Scientist: The target is a Moraxellaceae protein of the phage protein (N4 Gp49/phage Sf6 gene 66) family.

Target sequence: MQVITVEFLTSEIVPNGVTFTRLGAKLTHCQIETKSGFVFTGESACVDPSRYNQAMGEKIAYQNALDKMWEPYGLWLSKVLHDKNNPDSPELLGDNNS

Starting minibinder: GEVEIRRISREEMERIIRENEAKGIPIFVLEFPDGSTRVSFLNPYEYTIYLIQIEKSGTITLLRYSVPDDPTPEEFLQAYAEALRRLLEYVASQ

Modelled complex:
Amino acid sequence: MQVITVEFLTSEIVPNGVTFTRLGAKLTHCQIETKSGFVFTGESACVDPSRYNQAMGEKIAYQNALDKMWEPYGLWLSKVLHDKNNPDSPELLGDNNS
Amino acid sequence: GEVEIRRISREEMERIIRENEAKGIPIFVLEFPDGSTRVSFLNPYEYTIYLIQIEKSGTITLLRYSVPDDPTPEEFLQAYAEALRRLLEYVASQ
């Protein structure tokens, strides 16, 4: 069984694919661009808009965006595994590693 | 793709999960800060995405969403995104 790791999900992020934007006084927005072409977003609302809380907001917004990647990539990898076990199925990736 | 969305009982949810596990299908479970849970999997024999949302209230919603028979990674991820959008819109509208 393949297990999706944080390292794998992080490897799917394009170079410079993480962007943080402060929206208003309390909202931190994170955008993650992936090699698949999909964009995942996460947000946090800081209790205190001080510089210290902004750094915490970025960490939370990033984690929230990353957490959204988990499910679709997990479902996709289970499709890849199924195709390897059922070779008459349509090929999707061309990956023949066993 | 084709979509089916409906409320289900816990007993029906457990039966669906058990039947798919018996076929060797990996079941994913996500827990959210609001106390809700989502169970998800892809049934590759049906080419169907299953999303099951369990709200903190105990309300359980099943979504089944058909994907193309031979999707590219991009096509699959677009189908997943649409399935999730439909599920969350349905849950919010109840």

All structures and binding effects here are computed predictions, not experimental findings.

In the binder's third strand, Leu42 rests against target Lys79. Which direction does the affinity move with L42Y?

Colleague: Sharply upward, the prediction says, so this mutant becomes the template. Tyr42 still lies against Lys79, and binder Phe76 now reaches that lysine too. The ring probably gives the lysine's long hydrocarbon stem a broader surface to lie on.

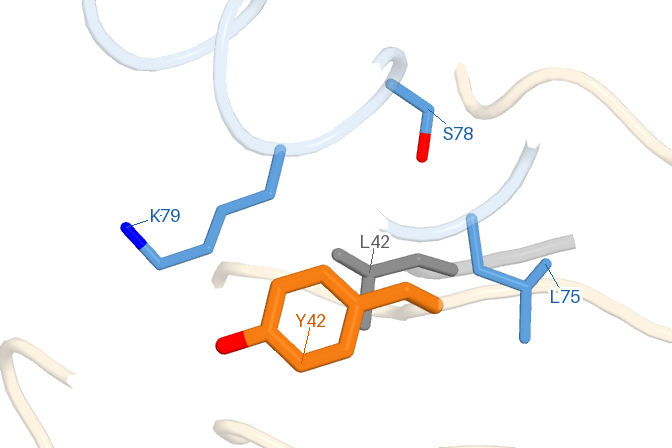
L42Y is shown with the old side chain in gray, the new one in orange, and target Leu75, Ser78 and Lys79 in blue. Throughout, dashed lines are the polar contacts of just the one model drawn; some don't hold up in repeat predictions, and the text doesn't count them.

Scientist: On the same strand, Ser40 hydrogen-bonds to target Glu71. Which direction does binding move with S40K?

Colleague: Steeply downward in the prediction, so the serine stays. The mutant has no reliable placement on the target. Lysine might seem a natural partner for glutamate, but its long, charged side chain may fit poorly beside binder Arg38.

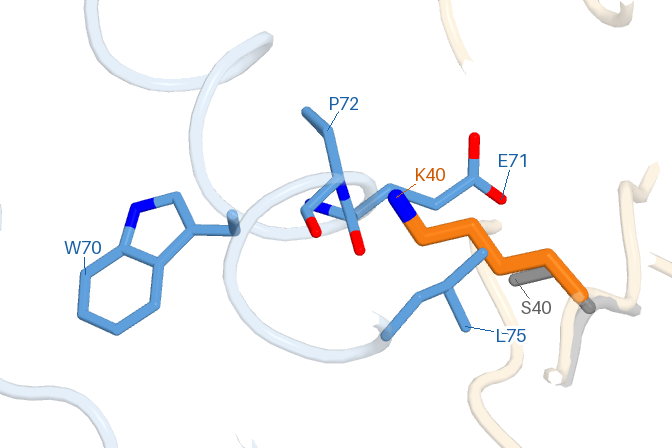
S40K is overlaid on the template's pose, near target Trp70, Glu71, Pro72 and Leu75.

Scientist: Binder Asp69, in a loop, has no lasting contact, while Glu74 in the second helix touches target Ser36. Could D69P+E74Y boost binding?

Colleague: Yes, it is predicted to, and both mutations enter the template. Pro69 only grazes target Lys79, while Tyr74 lies against target Gly37 and Phe38. A stiffer loop, the new packing or the removal of negative charge could each help, and the pair does not separate them.

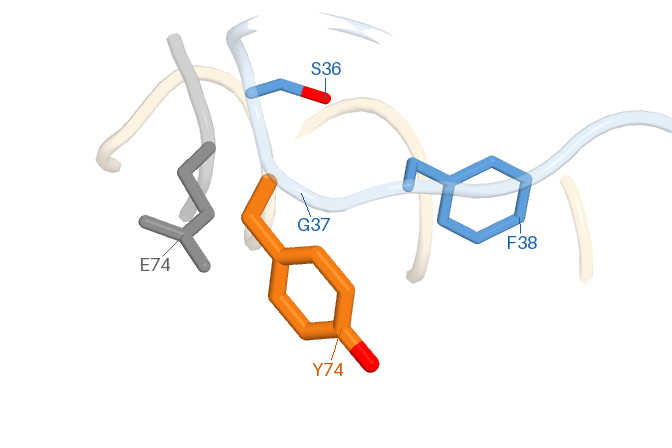
E74Y is shown with target Ser36, Gly37 and Phe38.

Scientist: With that tyrosine against target Gly37 and Phe38, which direction does the affinity move with Y74N?

Colleague: Nowhere; the computed affinity stays about put, and the template keeps Tyr74. Asn74 hydrogen-bonds to the backbone of target Ser36, which may make up for the lost packing. An aromatic ring seems optional here.

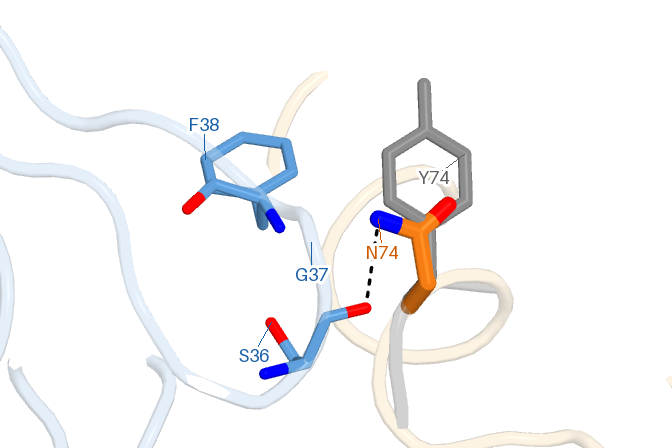
Y74N appears beside target Ser36, Gly37 and Phe38.

Scientist: Pro71, in a binder loop, leans on target Lys79. Which way does binding go with P71A?

Colleague: Predicted binding stays flat, and Pro71 is kept. Ala71 only brushes target Trp76 and Glu91, but the backbone of binder Pro69 gains a hydrogen bond to Lys79. The loop seems able to trade one contact for another.

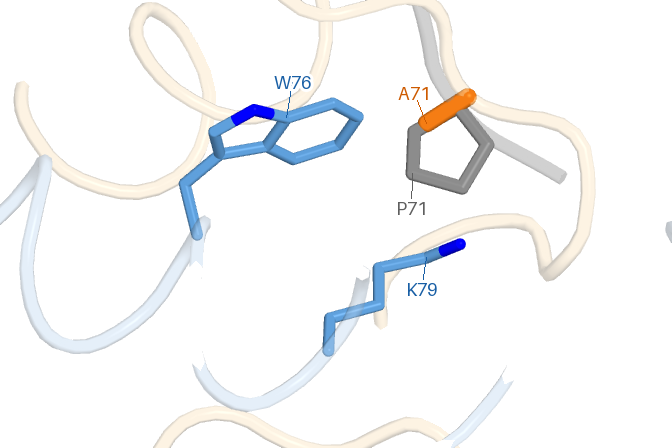
P71A is shown near target Trp76 and Lys79.

Scientist: Phe28, in the binder's second strand, touches target Gly74 and Leu75. Leu77, in its second helix, meets target Phe38, Pro72 and Tyr73. Could F28I+L77M strengthen the binder's hold?

Colleague: No, binding is expected to stay level, so neither is adopted. Both new residues keep the old partners, with Ile28 adding target Glu71 and Met77 adding target Trp76. These hydrophobic swaps may be roughly equivalent, or their effects may cancel.

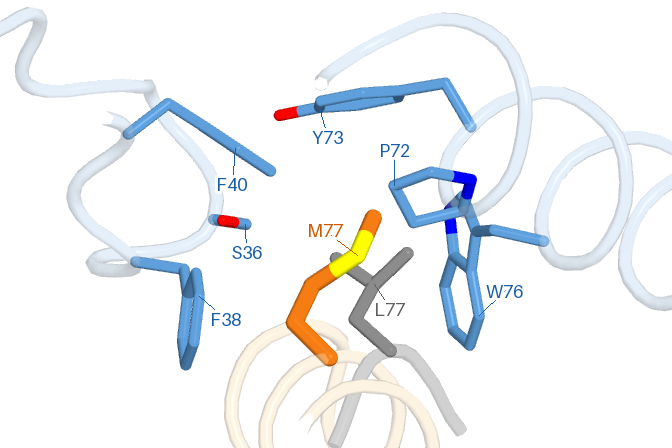
L77M is shown among target Ser36, Phe38, Phe40, Pro72, Tyr73 and Trp76.

Scientist: Binder Ser40 and the second helix's Tyr80 both hydrogen-bond to target Glu71, and Tyr80 also covers target Pro72 and Leu75. Which direction does the affinity move with S40H+Y80M?

Colleague: Nowhere much, as modelled, and the template stands. His40 keeps a hydrogen bond to Glu71, while Met80 loses the tyrosine's bond but preserves its packing. Elsewhere, binder Phe28 leaves target Gly74 and takes over target Ser78 from binder Pro26, and binder Tyr42 and Tyr45 reach target Leu75 and Pro90, respectively. In this pairing the tyrosine hydroxyl looks dispensable. Position 40 also accepts a larger residue, so lysine's problem was probably more than bulk.

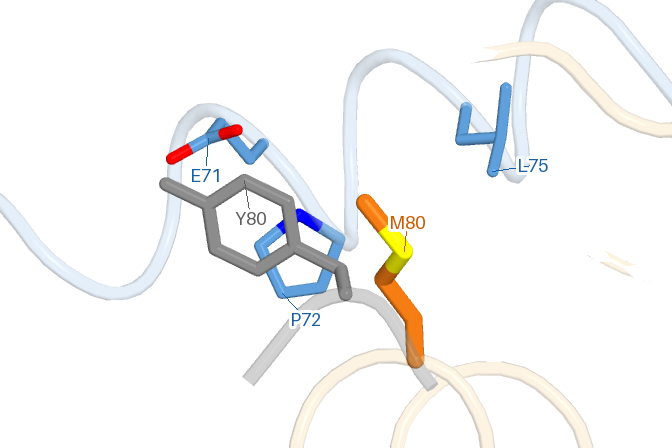
Y80M appears with target Glu71, Pro72 and Leu75.

Scientist: Back to binder Phe28, over target Gly74 and Leu75. Which direction does binding move with F28L?

Colleague: It stays flat in the prediction, so Phe28 remains. Leu28 holds the same partners and adds target Glu71, as isoleucine did. This spot apparently accepts hydrophobic side chains with or without a ring.

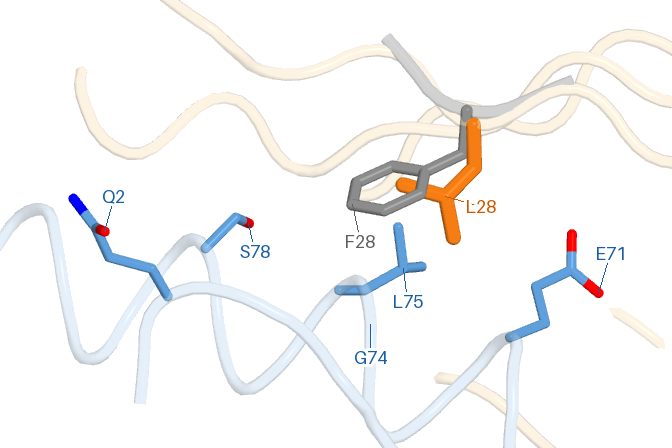
F28L is shown with target Gln2, Glu71, Gly74, Leu75 and Ser78.

Scientist: Arg38, in the binder's third strand, forms a salt bridge with target Glu71, and Pro44, in the following loop, touches target His82. Could R38Y+P44Y boost binding?

Colleague: No, predicted binding falls greatly, and the pair is dropped. No dependable bound arrangement emerges. Tyrosine cannot replace the salt bridge, and losing proline may loosen the loop, so either mutation could be responsible.

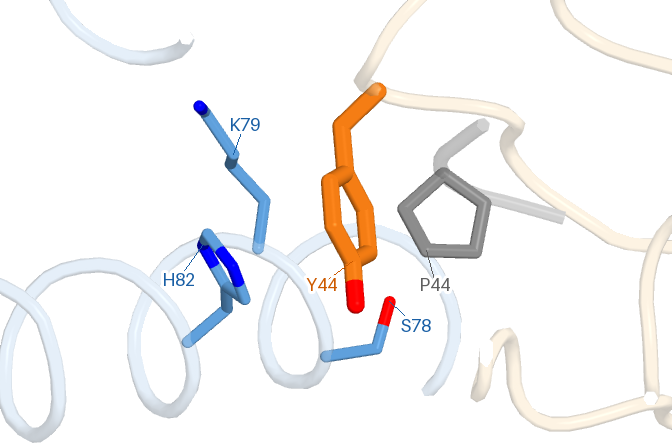
P44Y is shown near target Ser78, Lys79 and His82.

Scientist: Leu30, in the binder's second strand, sits against target Glu71. Where does the affinity go with L30P?

Colleague: Nowhere; the modelled affinity is about the same, and Leu30 stays. Pro30 hardly reaches Glu71, suggesting that the leucine contact matters little. Proline usually disrupts strands, and the contacts do not explain why it is tolerated here.

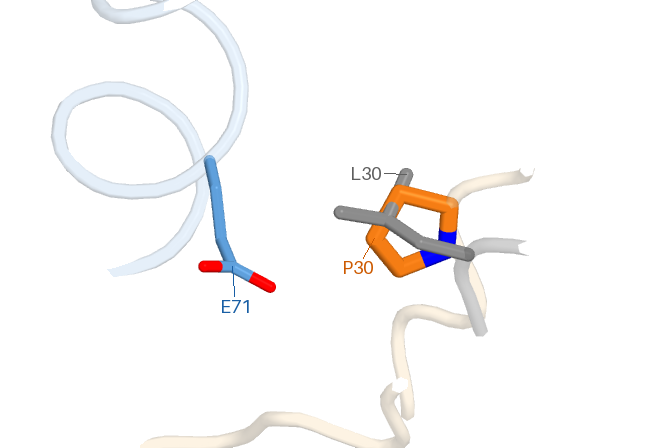
L30P appears beside target Glu71.

Scientist: Phe76, in the binder's second helix, nestles against target Leu75, Trp76 and Lys79. Which direction does binding move with F76I?

Colleague: Far downward, by the prediction, so Phe76 is retained. The mutant cannot be placed with confidence. Isoleucine is also hydrophobic, but it is shorter and branches near the backbone, so it probably cannot fill the space the flat ring occupies.

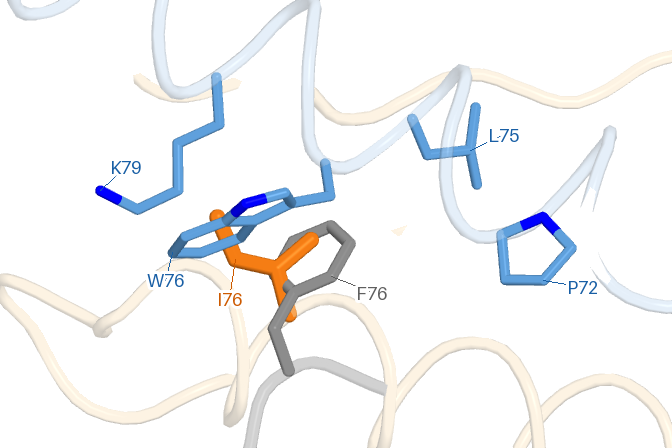
F76I is overlaid on the template's pose, with target Pro72, Leu75, Trp76 and Lys79.

Scientist: Take binder Arg38 and Pro44 again, on target Glu71 and His82. Could R38Y+P44S tighten binding?

Colleague: No, it is expected to weaken binding severely, and the template is unchanged. Again there is no trustworthy pose. A similar loss with a small or a large residue at 44 casts suspicion on R38Y, but both mutants also remove the proline, so the cause stays open.

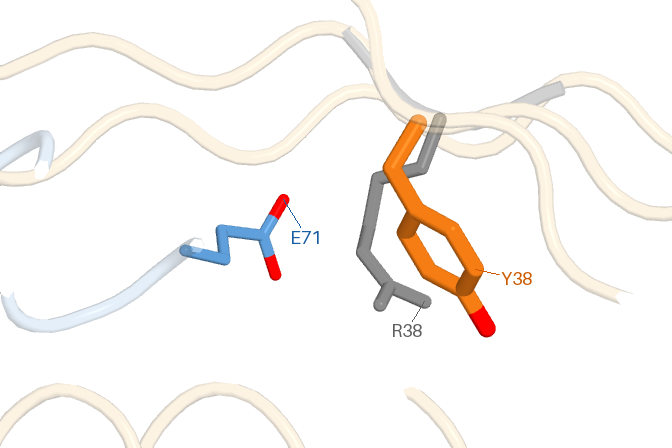
R38Y is laid onto the template's pose beside target Glu71.

Scientist: Binder Tyr42 lies on target Lys79, and binder Pro44 on target His82. Which direction does the affinity move with Y42E+P44S?

Colleague: Downward, by a large predicted margin, so neither is kept. The binder shifts on the target. Glu42 forms a salt bridge with Lys79, and Ser44 hydrogen-bonds to target Lys79 and Asp83. Such polar contacts compete with water and may not repay the loss of the ring or the proline, though the two effects cannot be told apart.

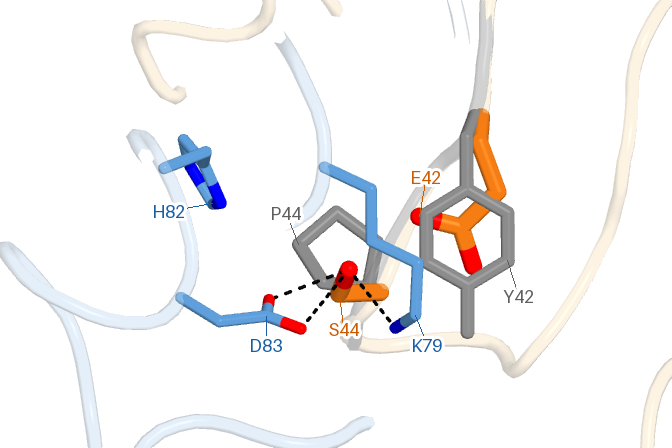
Y42E+P44S is shown with the old binder laid onto the new pose, near target Lys79, His82 and Asp83.

Scientist: Binder Arg38 both presses against target Glu71 and pairs with its charge. Which way does binding move with R38K?

Colleague: Nowhere; computed binding stays flat, and Arg38 remains. Lys38 preserves the salt bridge without the packing, while binder Tyr42 and Ile49 pick up target Leu75. That fits the idea that positive charge is what counts at this position.

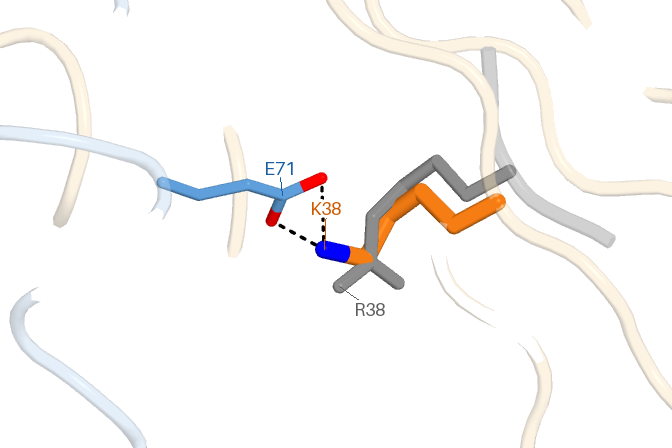
R38K is shown with target Glu71.

Scientist: Asp70, in a binder loop, has no consistent partner on the target. Could D70A boost binding?

Colleague: No, binding is predicted to stay level, and the mutation is left out. Ala70 finds no steady partner either, which probably explains why removing the charge matters so little.

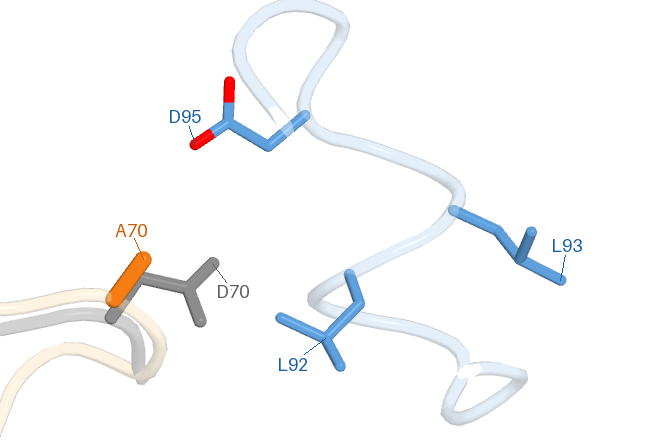
D70A appears with target Leu92, Leu93 and Asp95.

Scientist: Binder Leu77 reaches target Phe38, Pro72 and Tyr73. Which direction does the affinity move with L77V?

Colleague: Downward, as modelled, so valine is not adopted. Val77 touches only Phe38, and binder Gln78 loses its contact with that ring. The shorter side chain seems to leave this hydrophobic patch underfilled.

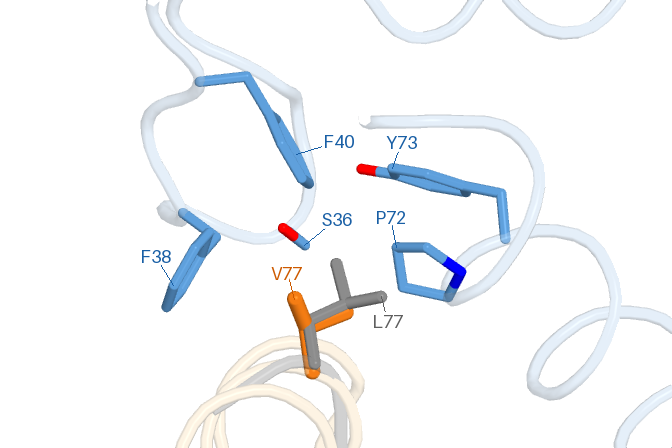
L77V is shown among target Ser36, Phe38, Phe40, Pro72 and Tyr73.

Scientist: Binder Tyr42 and Phe76 share target Lys79, and Phe76 also meets target Leu75 and Trp76. Which direction does binding move with Y42F+F76V?

Colleague: Sharply downward in the prediction, so the template stands. The pose changes, with Phe42 touching Leu75 and Lys79 and making a backbone hydrogen bond to target Ser78. Val76 loses target Trp76, binder Tyr74 leaves target Gly37 and Phe38, and binder Gln78 also leaves Phe38. Binder Ile49 gains Leu75, but binder Asp70 comes up against the like charge of target Glu91. Given F76I, losing the ring at 76 is the likelier cause, although Y42F is not tested alone.

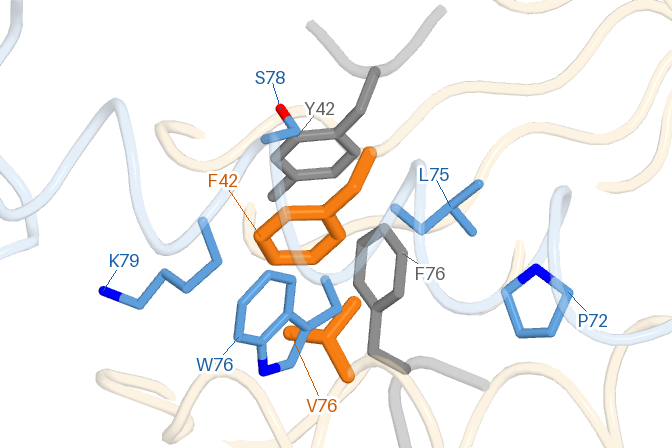
Y42F+F76V is shown with target Pro72, Leu75, Trp76, Ser78 and Lys79.

Scientist: Return to binder Leu77, on target Phe38, Pro72 and Tyr73. Could L77F boost the binder's hold on the target?

Colleague: Yes, predicted binding improves, and this mutant becomes the template. Phe77 keeps those partners and extends to target Ser36, Phe40 and Trp76, although binder Gln78 loses Phe38. A large ring probably fills this aromatic-rich patch more completely. That fits valine doing worse and flexible methionine, alongside F28I, changing little.

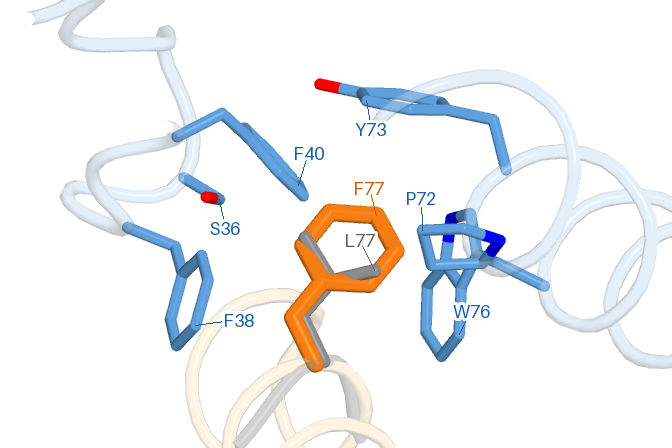
L77F appears among target Ser36, Phe38, Phe40, Pro72, Tyr73 and Trp76.

Scientist: Which design is best overall?

Colleague: The one carrying L42Y+D69P+E74Y+L77F. It is predicted to bind far better than the start, and its interface is modelled with confidence.

Final sequence: GEVEIRRISREEMERIIRENEAKGIPIFVLEFPDGSTRVSFYNPYEYTIYLIQIEKSGTITLLRYSVPPDPTPYEFFQAYAEALRRLLEYVASQ

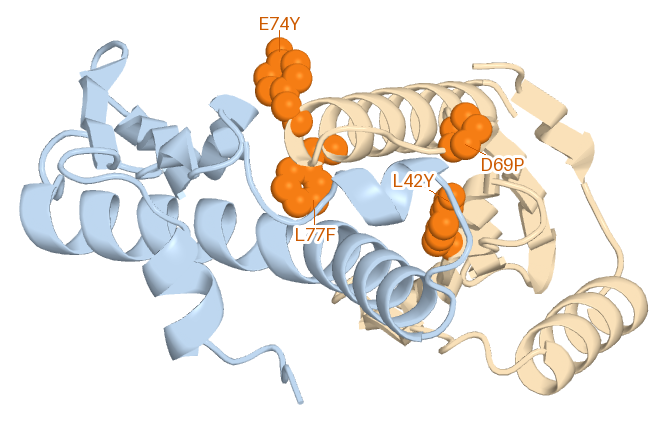
The whole final complex is shown with the target in pale blue, the binder in pale orange, and side chains that differ from the start as orange spheres.

Scientist: What does this target want from a binder?

Colleague: The predictions favor aromatic packing along the target's helical stretch from Glu71 to His82. On the binder, that means Tyr42 against target Lys79, Phe76 against target Leu75, Trp76 and Lys79, and Phe77 in the patch around target Phe38, Phe40, Pro72 and Tyr73. Target Glu71 appears well served by a positive side chain at binder position 38 and a hydrogen-bonding one, such as serine, at 40.

There is more freedom at binder positions 28 and 80, where the other hydrophobic residues tried are tolerated, and at 30, 70 and 71. Pro69 and Tyr74 are favored as a pair, though asparagine does about as well at 74.

The predictions disfavor short, branched side chains at 76 and 77, and lysine at 40. They also argue for caution in removing the charge at 38, the ring at 42 or the proline at 44, although those losses appear only in double mutants. Placing an opposite charge beside a charged target residue does not by itself ensure better predicted binding.